Scientist: The target is the uncharacterized 12.7 kDa protein in the trpE 5' region of Spirochaeta aurantia.

Its sequence: MATDASYAAFVVDQAGPRLRVRVGRMFGEYALYVDEKVVGFLCDNRTLLKPTDAGREFFENPEIGHPYPGAKDYWVADDVVEEAPRFQDLLRVTAAALPAPKPRKAKTKTPGAQP

The starting antibody Fv, numbered sequentially along each chain: VH: EVQLVQSGAEVKKPGESLKISCKGSGYDFAKFYVAWVRQMPGKGLEWMGMIFPKESETRYSPSFQGQVTISADKSITTAYLQWSSLKASDTAMYYCARLESDDTLSMQYWGQGTLVTVSS VL: DIVMTQTPLSSPVTLGQPASISCRSSQSLVDEDNDDLLSWLQQRPGQPPRLLIYKASNRASGVPDRFSGSGAGTDFTLKISRVEAEDVGVYYCMQLLDFPFTFGGGTKVEIK

Modelled complex:
Amino acid sequence: MATDASYAAFVVDQAGPRLRVRVGRMFGEYALYVDEKVVGFLCDNRTLLKPTDAGREFFENPEIGHPYPGAKDYWVADDVVEEAPRFQDLLRVTAAALPAPKPRKAKTKTPGAQP
Amino acid sequence: EVQLVQSGAEVKKPGESLKISCKGSGYDFAKFYVAWVRQMPGKGLEWMGMIFPKESETRYSPSFQGQVTISADKSITTAYLQWSSLKASDTAMYYCARLESDDTLSMQYWGQGTLVTVSS
Amino acid sequence: DIVMTQTPLSSPVTLGQPASISCRSSQSLVDEDNDDLLSWLQQRPGQPPRLLIYKASNRASGVPDRFSGSGAGTDFTLKISRVEAEDVGVYYCMQLLDFPFTFGGGTKVEIK
């Protein structure tokens, strides 16, 4: 499975300058990050996004895709990617629905310091 | 009980071919990657590559691409590692391991190892 | 390739005392589910590797609770709270984030 560098650049361009978007390597594919959260993958020149309740309204009948064998279900978002404002909204609500990345290594933690 | 049982130790000469095996049991063999790991004498571990038997999908470490062949036979639940022409530098212990699913994503089950000795 | 750097190379430890092994990756090991794809393996003399810890901090089945993993991102630690004689061997970290999968160079734990 392969994704062209030009396709990855196109998807990042469609995400616009206001979101903190990047791609990185993961499992031999491009992982798509928003605010350092993995929101999906770019595989075989397609965009796969994590299903979230907030993102569901952007799809009528989403096709299911998998970035690698044994992965969870992802929504194929190719049609949404073509509409930059809509794609940007989808990325924003998807990232908002996902947990924050784990913090960098802390120097000290005490029993009473966490929830 | 999940088990990976490897073929026995081999003593070979440079230039000879070799195919060693890893037989999986106690699980649905076709649905899990089987990886091969090399350990040269006194050295660390090196991931050589892996196969997903259901689709015969292989991946190789760049260091081993073109040097070995990884294959599987689903009908006898066996993965293979094969050389067409052995070199003295292929002397090592070779392990197979099963790559676990998403929830674990680790190598929990290991074969016992196959010692391959290549010398004149 | 993701480079995995282990320290120390050798860790002689008095029986019953703690041991601590460090592993650093050349890039973040965080996956799409916000898990760190870092395993710790133990290899006792003459034996195959054995999984101790997966996803940085989860003990594998049958692994005693004196083994614990911690860390995130690029810095990881394996601790043995009270070293026993059967803990002698070489310990490896391994990343499973991207191909090729890579191991640290190993840390030999021995009783002094």

All structures and binding outcomes here are computed predictions, not measurements.

Do heavy S101->V and T104->H give this binder better predicted affinity than the starting design has?

Colleague: Yes, far better, and this mutant becomes the running best. The start has no reliable pose. Now, in CDR-H3, heavy V101 just grazes target P69 and heavy H104 makes no lasting contact, so their contacts don't explain the gain.

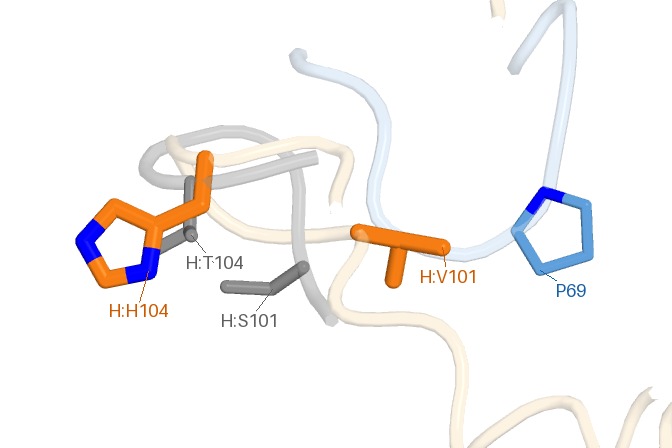
Heavy S101->V and T104->H near target P69, with the old binder laid onto the new pose, old side chains gray, new ones orange and target residues blue. These views use one predicted model apiece and draw its polar contacts as dashes; the text follows the consensus of the predictions, so the two can differ.

Scientist: How would you describe the impact of light L97->F on binding?

Colleague: Strongly negative, the prediction says. Light L97, in CDR-L3, rests on target M26 and shares a backbone hydrogen bond with target F27. With phenylalanine the binder can't be placed confidently, perhaps because the larger ring fits poorly in this background.

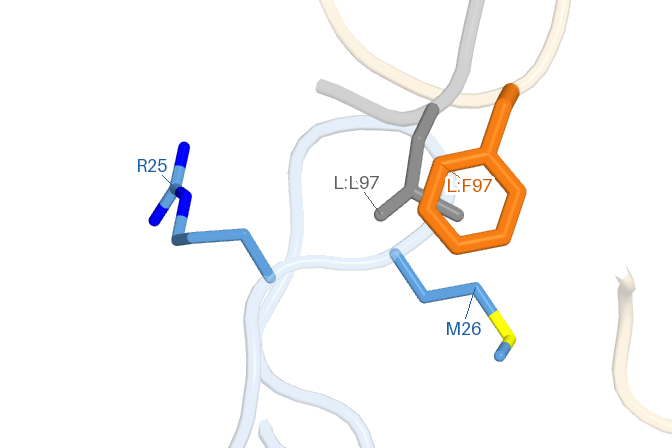
Light L97->F beside target R25 and M26.

Scientist: Does heavy F52->L strengthen or weaken the complex?

Colleague: It is predicted to weaken it. Either side chain meets target P69 from CDR-H2, but the pose moves, parting heavy Y33 from that proline and breaking the salt bridge from light D33 to target K72. A flat ring may seat the proline better than leucine does.

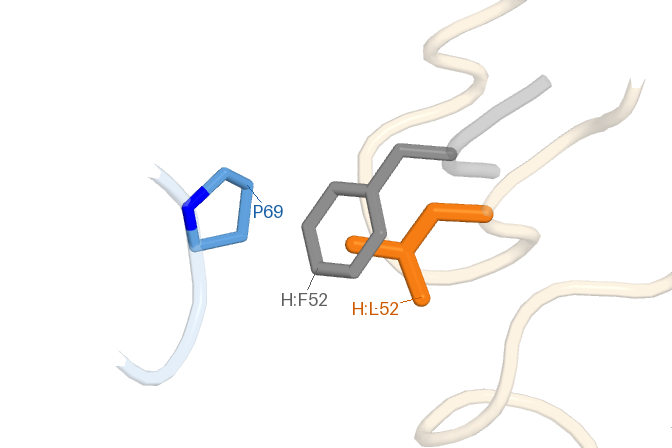
Heavy F52->L beside target P69.

Scientist: Say whether light N34->G with light F99->L raises binding.

Colleague: It doesn't; it lowers predicted binding. Light N34, in CDR-L1, lies against target K102 and hydrogen-bonds to its backbone, whereas glycine hardly reaches it. Light L99 keeps the phenylalanine's contacts with target F27 and G28. The binder also shifts, and light E32 loses contacts with target F41, K50 and Y68. Removing the asparagine is a plausible cause, though this pair can't isolate it.

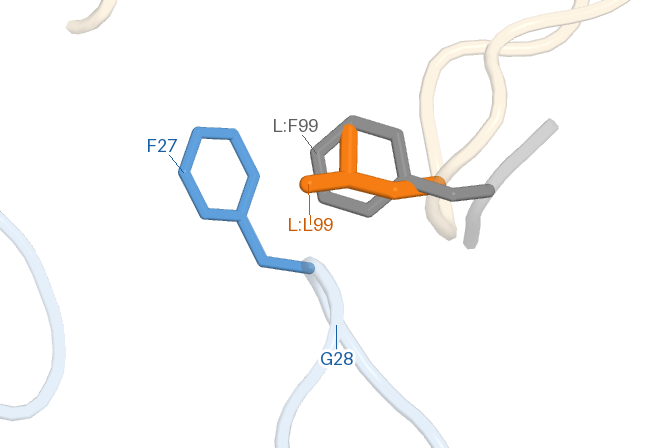
Light F99->L beside target F27 and G28.

Scientist: Does the mutant with heavy Y33->W, heavy E57->D and light L97->F weaken or strengthen the association?

Colleague: It strengthens the modelled association and becomes the running best. Heavy Y33 touches only target P69; the larger tryptophan spans target F27 and P69 and hydrogen-bonds to the proline's backbone. Heavy D57 settles against that proline, which glutamate only brushes. Light F97 keeps the leucine's contacts, and in the shifted pose heavy V101 reaches target F27. Since light L97->F does badly alone, the heavy swaps may help accommodate it.

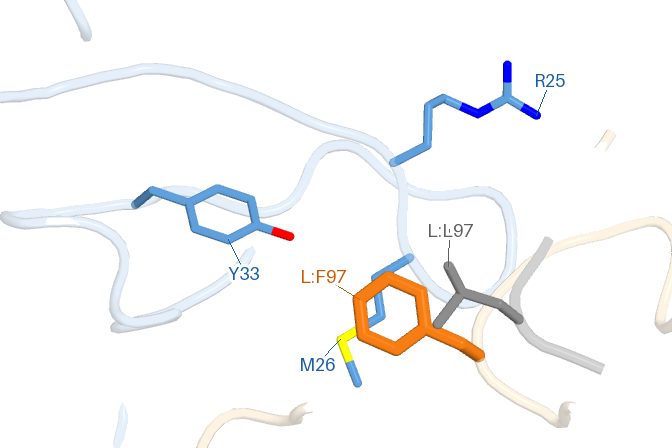
Light L97->F with target R25, M26 and Y33.

Scientist: Is heavy F52->Y with light D98->Q predicted to improve on the running best?

Colleague: No, it's a large step backward, with no dependable pose. Heavy F52 covers target P69 and G70. Light D98 forms a salt bridge with target R25 and hydrogen-bonds to the backbone of target F27 and G28. Glutamine is longer and uncharged, which could undo that network, though the tyrosine's hydroxyl may also interfere.

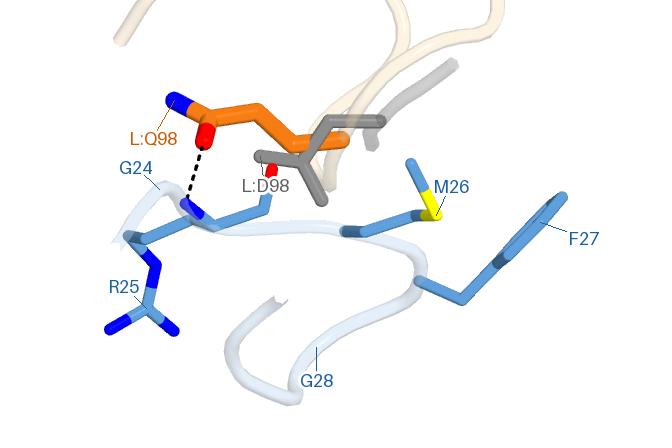
Light D98->Q with target G24 through G28.

Scientist: Does heavy D57->K give better affinity than the running best has?

Colleague: No, far poorer predicted affinity. Heavy D57 sits against target P69, and with lysine no trustworthy pose emerges. Both acidic residues allow a pose here, so the positive charge or extra length may be responsible.

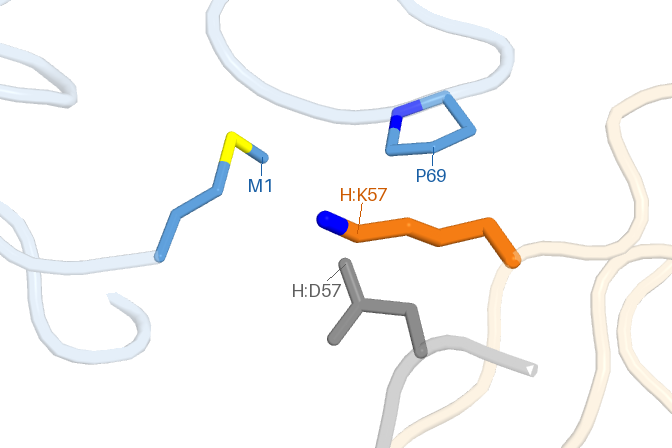
Heavy D57->K with target M1 and P69.

Scientist: What is the impact of heavy E55->Y on binding?

Colleague: Very negative, by the prediction. Tyrosine touches target P69 as glutamate does, but heavy L99 and V101 both leave target F27, and light D31 leaves target M26. New contacts, including a salt bridge from light D36 to target K105, apparently don't replace that packing.

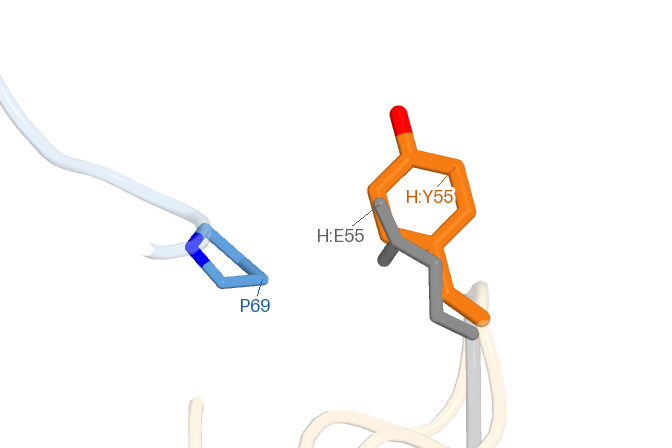
Heavy E55->Y beside target P69.

Scientist: Do light F97->L and D98->E strengthen or weaken the complex?

Colleague: They weaken the computed complex greatly. Both positions keep their contacts, including the salt bridge to target R25. But the binder moves: heavy W33 loses its hydrogen bond to target P69, and heavy M50 comes off target F27. Glutamate's extra methylene may preserve the local bonds by displacing the rest, although losing the neighbouring ring could matter too.

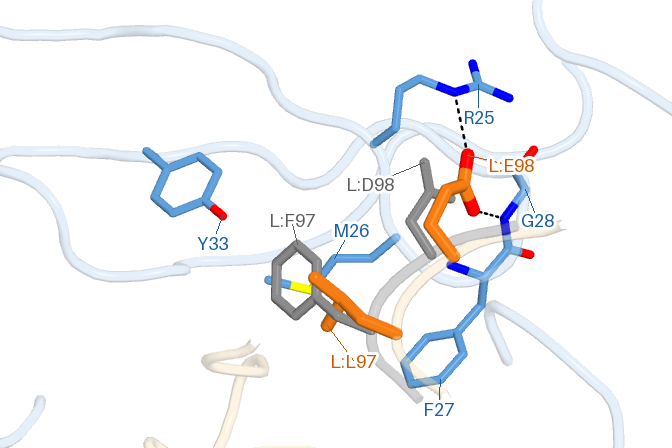
Light D98->E and F97->L with target R25 through G28 and Y33.

Scientist: Say whether heavy F52->W with light N34->E raises binding.

Colleague: It doesn't; predicted binding is about flat, so neither swap is kept. Tryptophan covers target P69 and G70 as phenylalanine does. Light E34 stays on target K102 and trades target P99 and A100 for P101. As the pose shifts, heavy L99 and V101 lose target F27, while light D36 gains a salt bridge to target K107. Gains and losses may cancel.

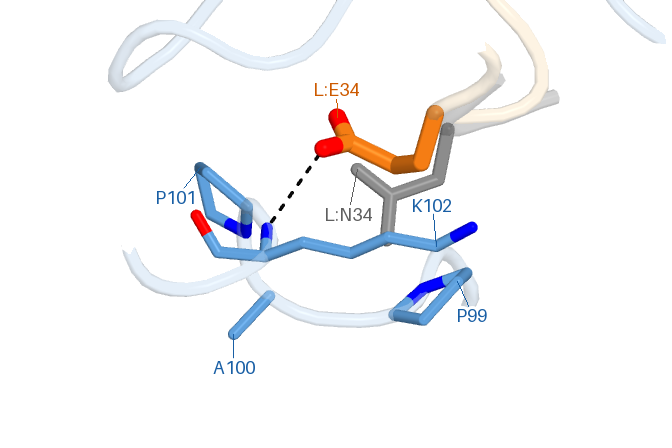
Light N34->E with target P99 through K102.

Scientist: Does combining heavy V101->D, light S61->H and light D98->W weaken or strengthen the association?

Colleague: It weakens the predicted association sharply, leaving the pose uncertain. Heavy V101 lies on target F27 and G70, a nonpolar setting that probably suits aspartate poorly. Tryptophan at light 98 cannot reproduce the salt bridge to target R25. Light S61 has no stable contact to lose, so the other two swaps are likelier causes.

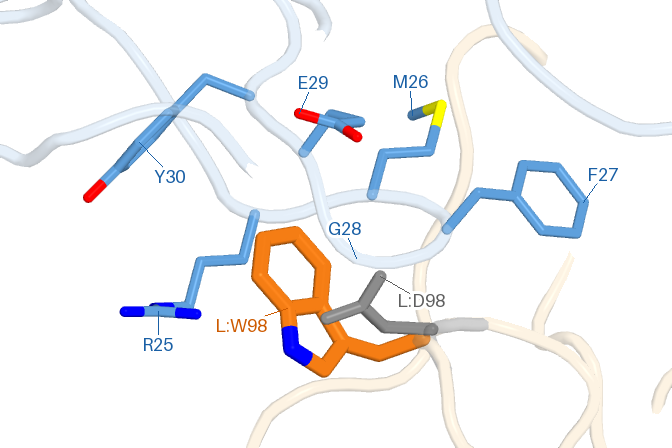
Light D98->W with target R25 through Y30, the old binder laid onto the new pose.

Scientist: Is the mutant with light E32->L and S57->F predicted to improve on the running best?

Colleague: No, it falls far behind. Light L32 still lies against target V38, F41 and Y74, but cannot make the glutamate's hydrogen bond to that tyrosine. Light F57 reaches target K107 and K109, where serine has no regular partner. Meanwhile heavy M50, L99 and V101 all lose target F27, which may outweigh anything gained along the target's tail.

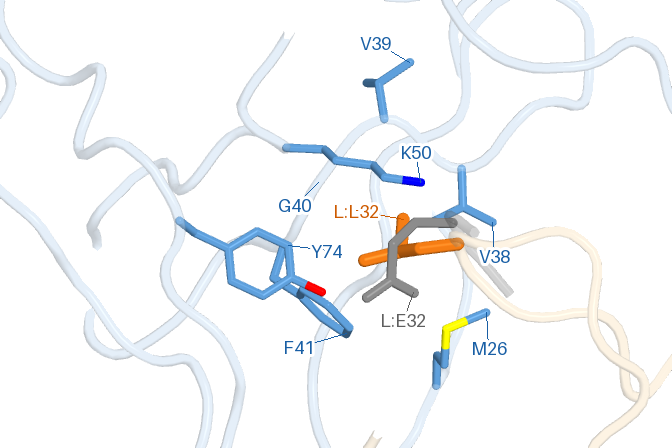
Light E32->L with target residues including V38, F41, K50 and Y74.

Scientist: Does light F99->L alone give better affinity than the running best has?

Colleague: Yes, better predicted affinity, and it becomes the running best. Leucine touches target F27 and G28 from CDR-L3 just as phenylalanine does, and light D31 and E32 lose some packing, so the contacts don't explain the gain. The smaller side chain may fit more comfortably. This casts suspicion on light N34->G in the earlier pair, although the background differs.

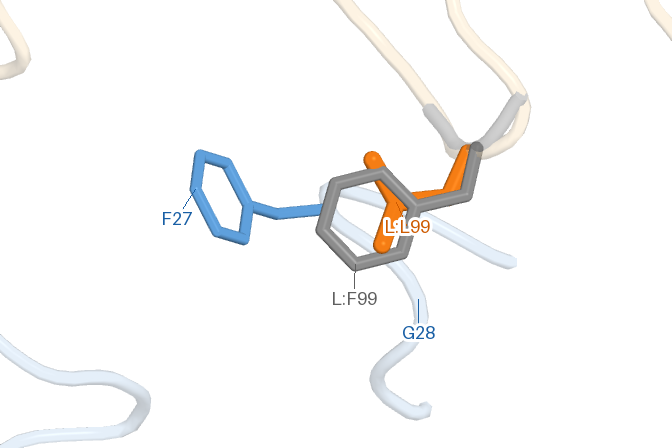
Light F99->L beside target F27 and G28.

Scientist: How would you describe the combined impact of light D33->Y, F97->M and F101->L?

Colleague: It is expected to be strongly negative. Light D33 forms salt bridges with target K50 and K72, while tyrosine merely leans on the latter. Light M97 keeps the contacts with target M26 and F27, but light L101 loses the ring's hold on target F27. The pose moves, taking heavy V101 off that residue too. Lost charge pairing and lost packing probably both contribute.

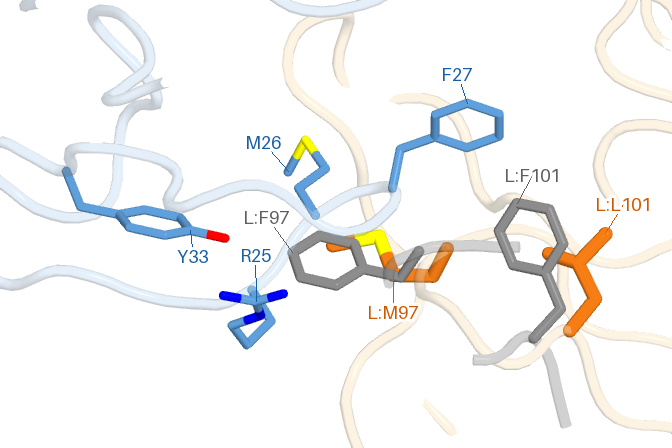
Light F97->M and F101->L with target R25, M26, F27 and Y33.

Scientist: Do heavy M50->I, heavy R59->I and light D98->W strengthen or weaken the complex?

Colleague: They are predicted to weaken it severely, and no convincing pose remains. Heavy M50 touches target F27, heavy R59 pairs with target E29, and light D98 pairs with target R25. Nonpolar replacements can form neither salt bridge, a likely cost, though no single swap can be blamed.

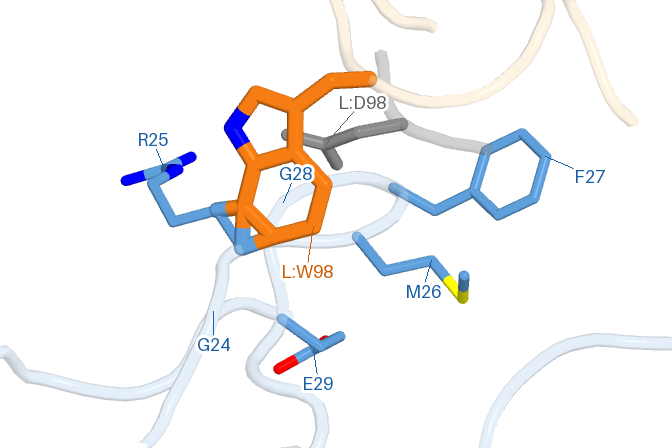
Light D98->W with target G24 through E29.

Scientist: Say whether heavy D102->G raises binding.

Colleague: It doesn't; computed binding is roughly unchanged, and the running best stays. Heavy D102, in CDR-H3, has no consistent contact, and glycine only skims target K72, so this side chain seems to contribute little.

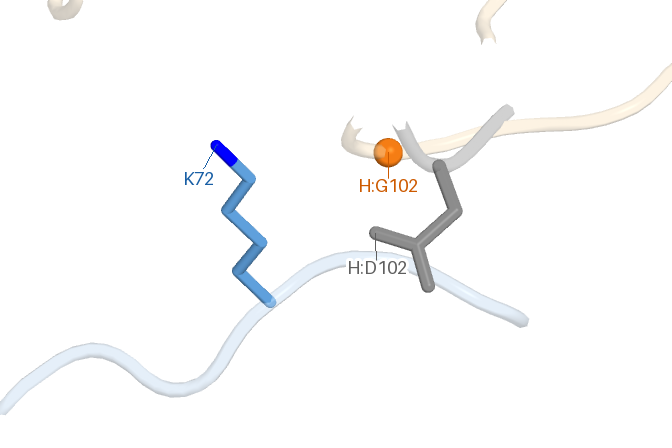
Heavy D102->G near target K72.

Scientist: Which design ranks highest overall?

Colleague: The one carrying heavy Y33->W, E57->D, S101->V and T104->H with light L97->F and F99->L. It is predicted to bind far better than the start, with a confidently modelled interface.

Its sequence: VH: EVQLVQSGAEVKKPGESLKISCKGSGYDFAKFWVAWVRQMPGKGLEWMGMIFPKESDTRYSPSFQGQVTISADKSITTAYLQWSSLKASDTAMYYCARLEVDDHLSMQYWGQGTLVTVSS VL: DIVMTQTPLSSPVTLGQPASISCRSSQSLVDEDNDDLLSWLQQRPGQPPRLLIYKASNRASGVPDRFSGSGAGTDFTLKISRVEAEDVGVYYCMQLFDLPFTFGGGTKVEIK

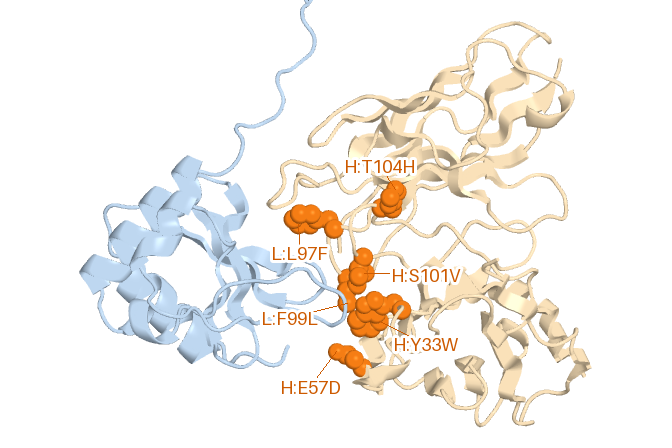
The whole final complex, target pale blue and binder pale orange, with side chains that differ from the start as orange spheres.

Scientist: What does this target want from a binder?

Colleague: The predictions favor a hydrophobic enclosure for target F27, built from heavy W33, M50, L99 and V101 with light L99 and F101. At light 99, leucine outranks phenylalanine when swapped alone. Heavy W33 also reaches target P69, alongside heavy F52, E55 and D57. There the predictions favor keeping a ring at heavy 52 and both acids, and avoiding leucine at heavy 52, tyrosine at heavy 55 and lysine at heavy 57.

Around that core they favor matched charges: light D98 for target R25, heavy R59 for target E29, and light D33 for target K50 and K72. Light E32 and N34 add hydrogen bonds. Every mutant replacing light D98 fares far worse, even with glutamate, though each carries other swaps. Light F97, on target M26, is favored only in company with heavy W33 and D57. Trading packing on target F27 for contacts with the target's lysine-rich tail is best avoided, since it brings no predicted gain.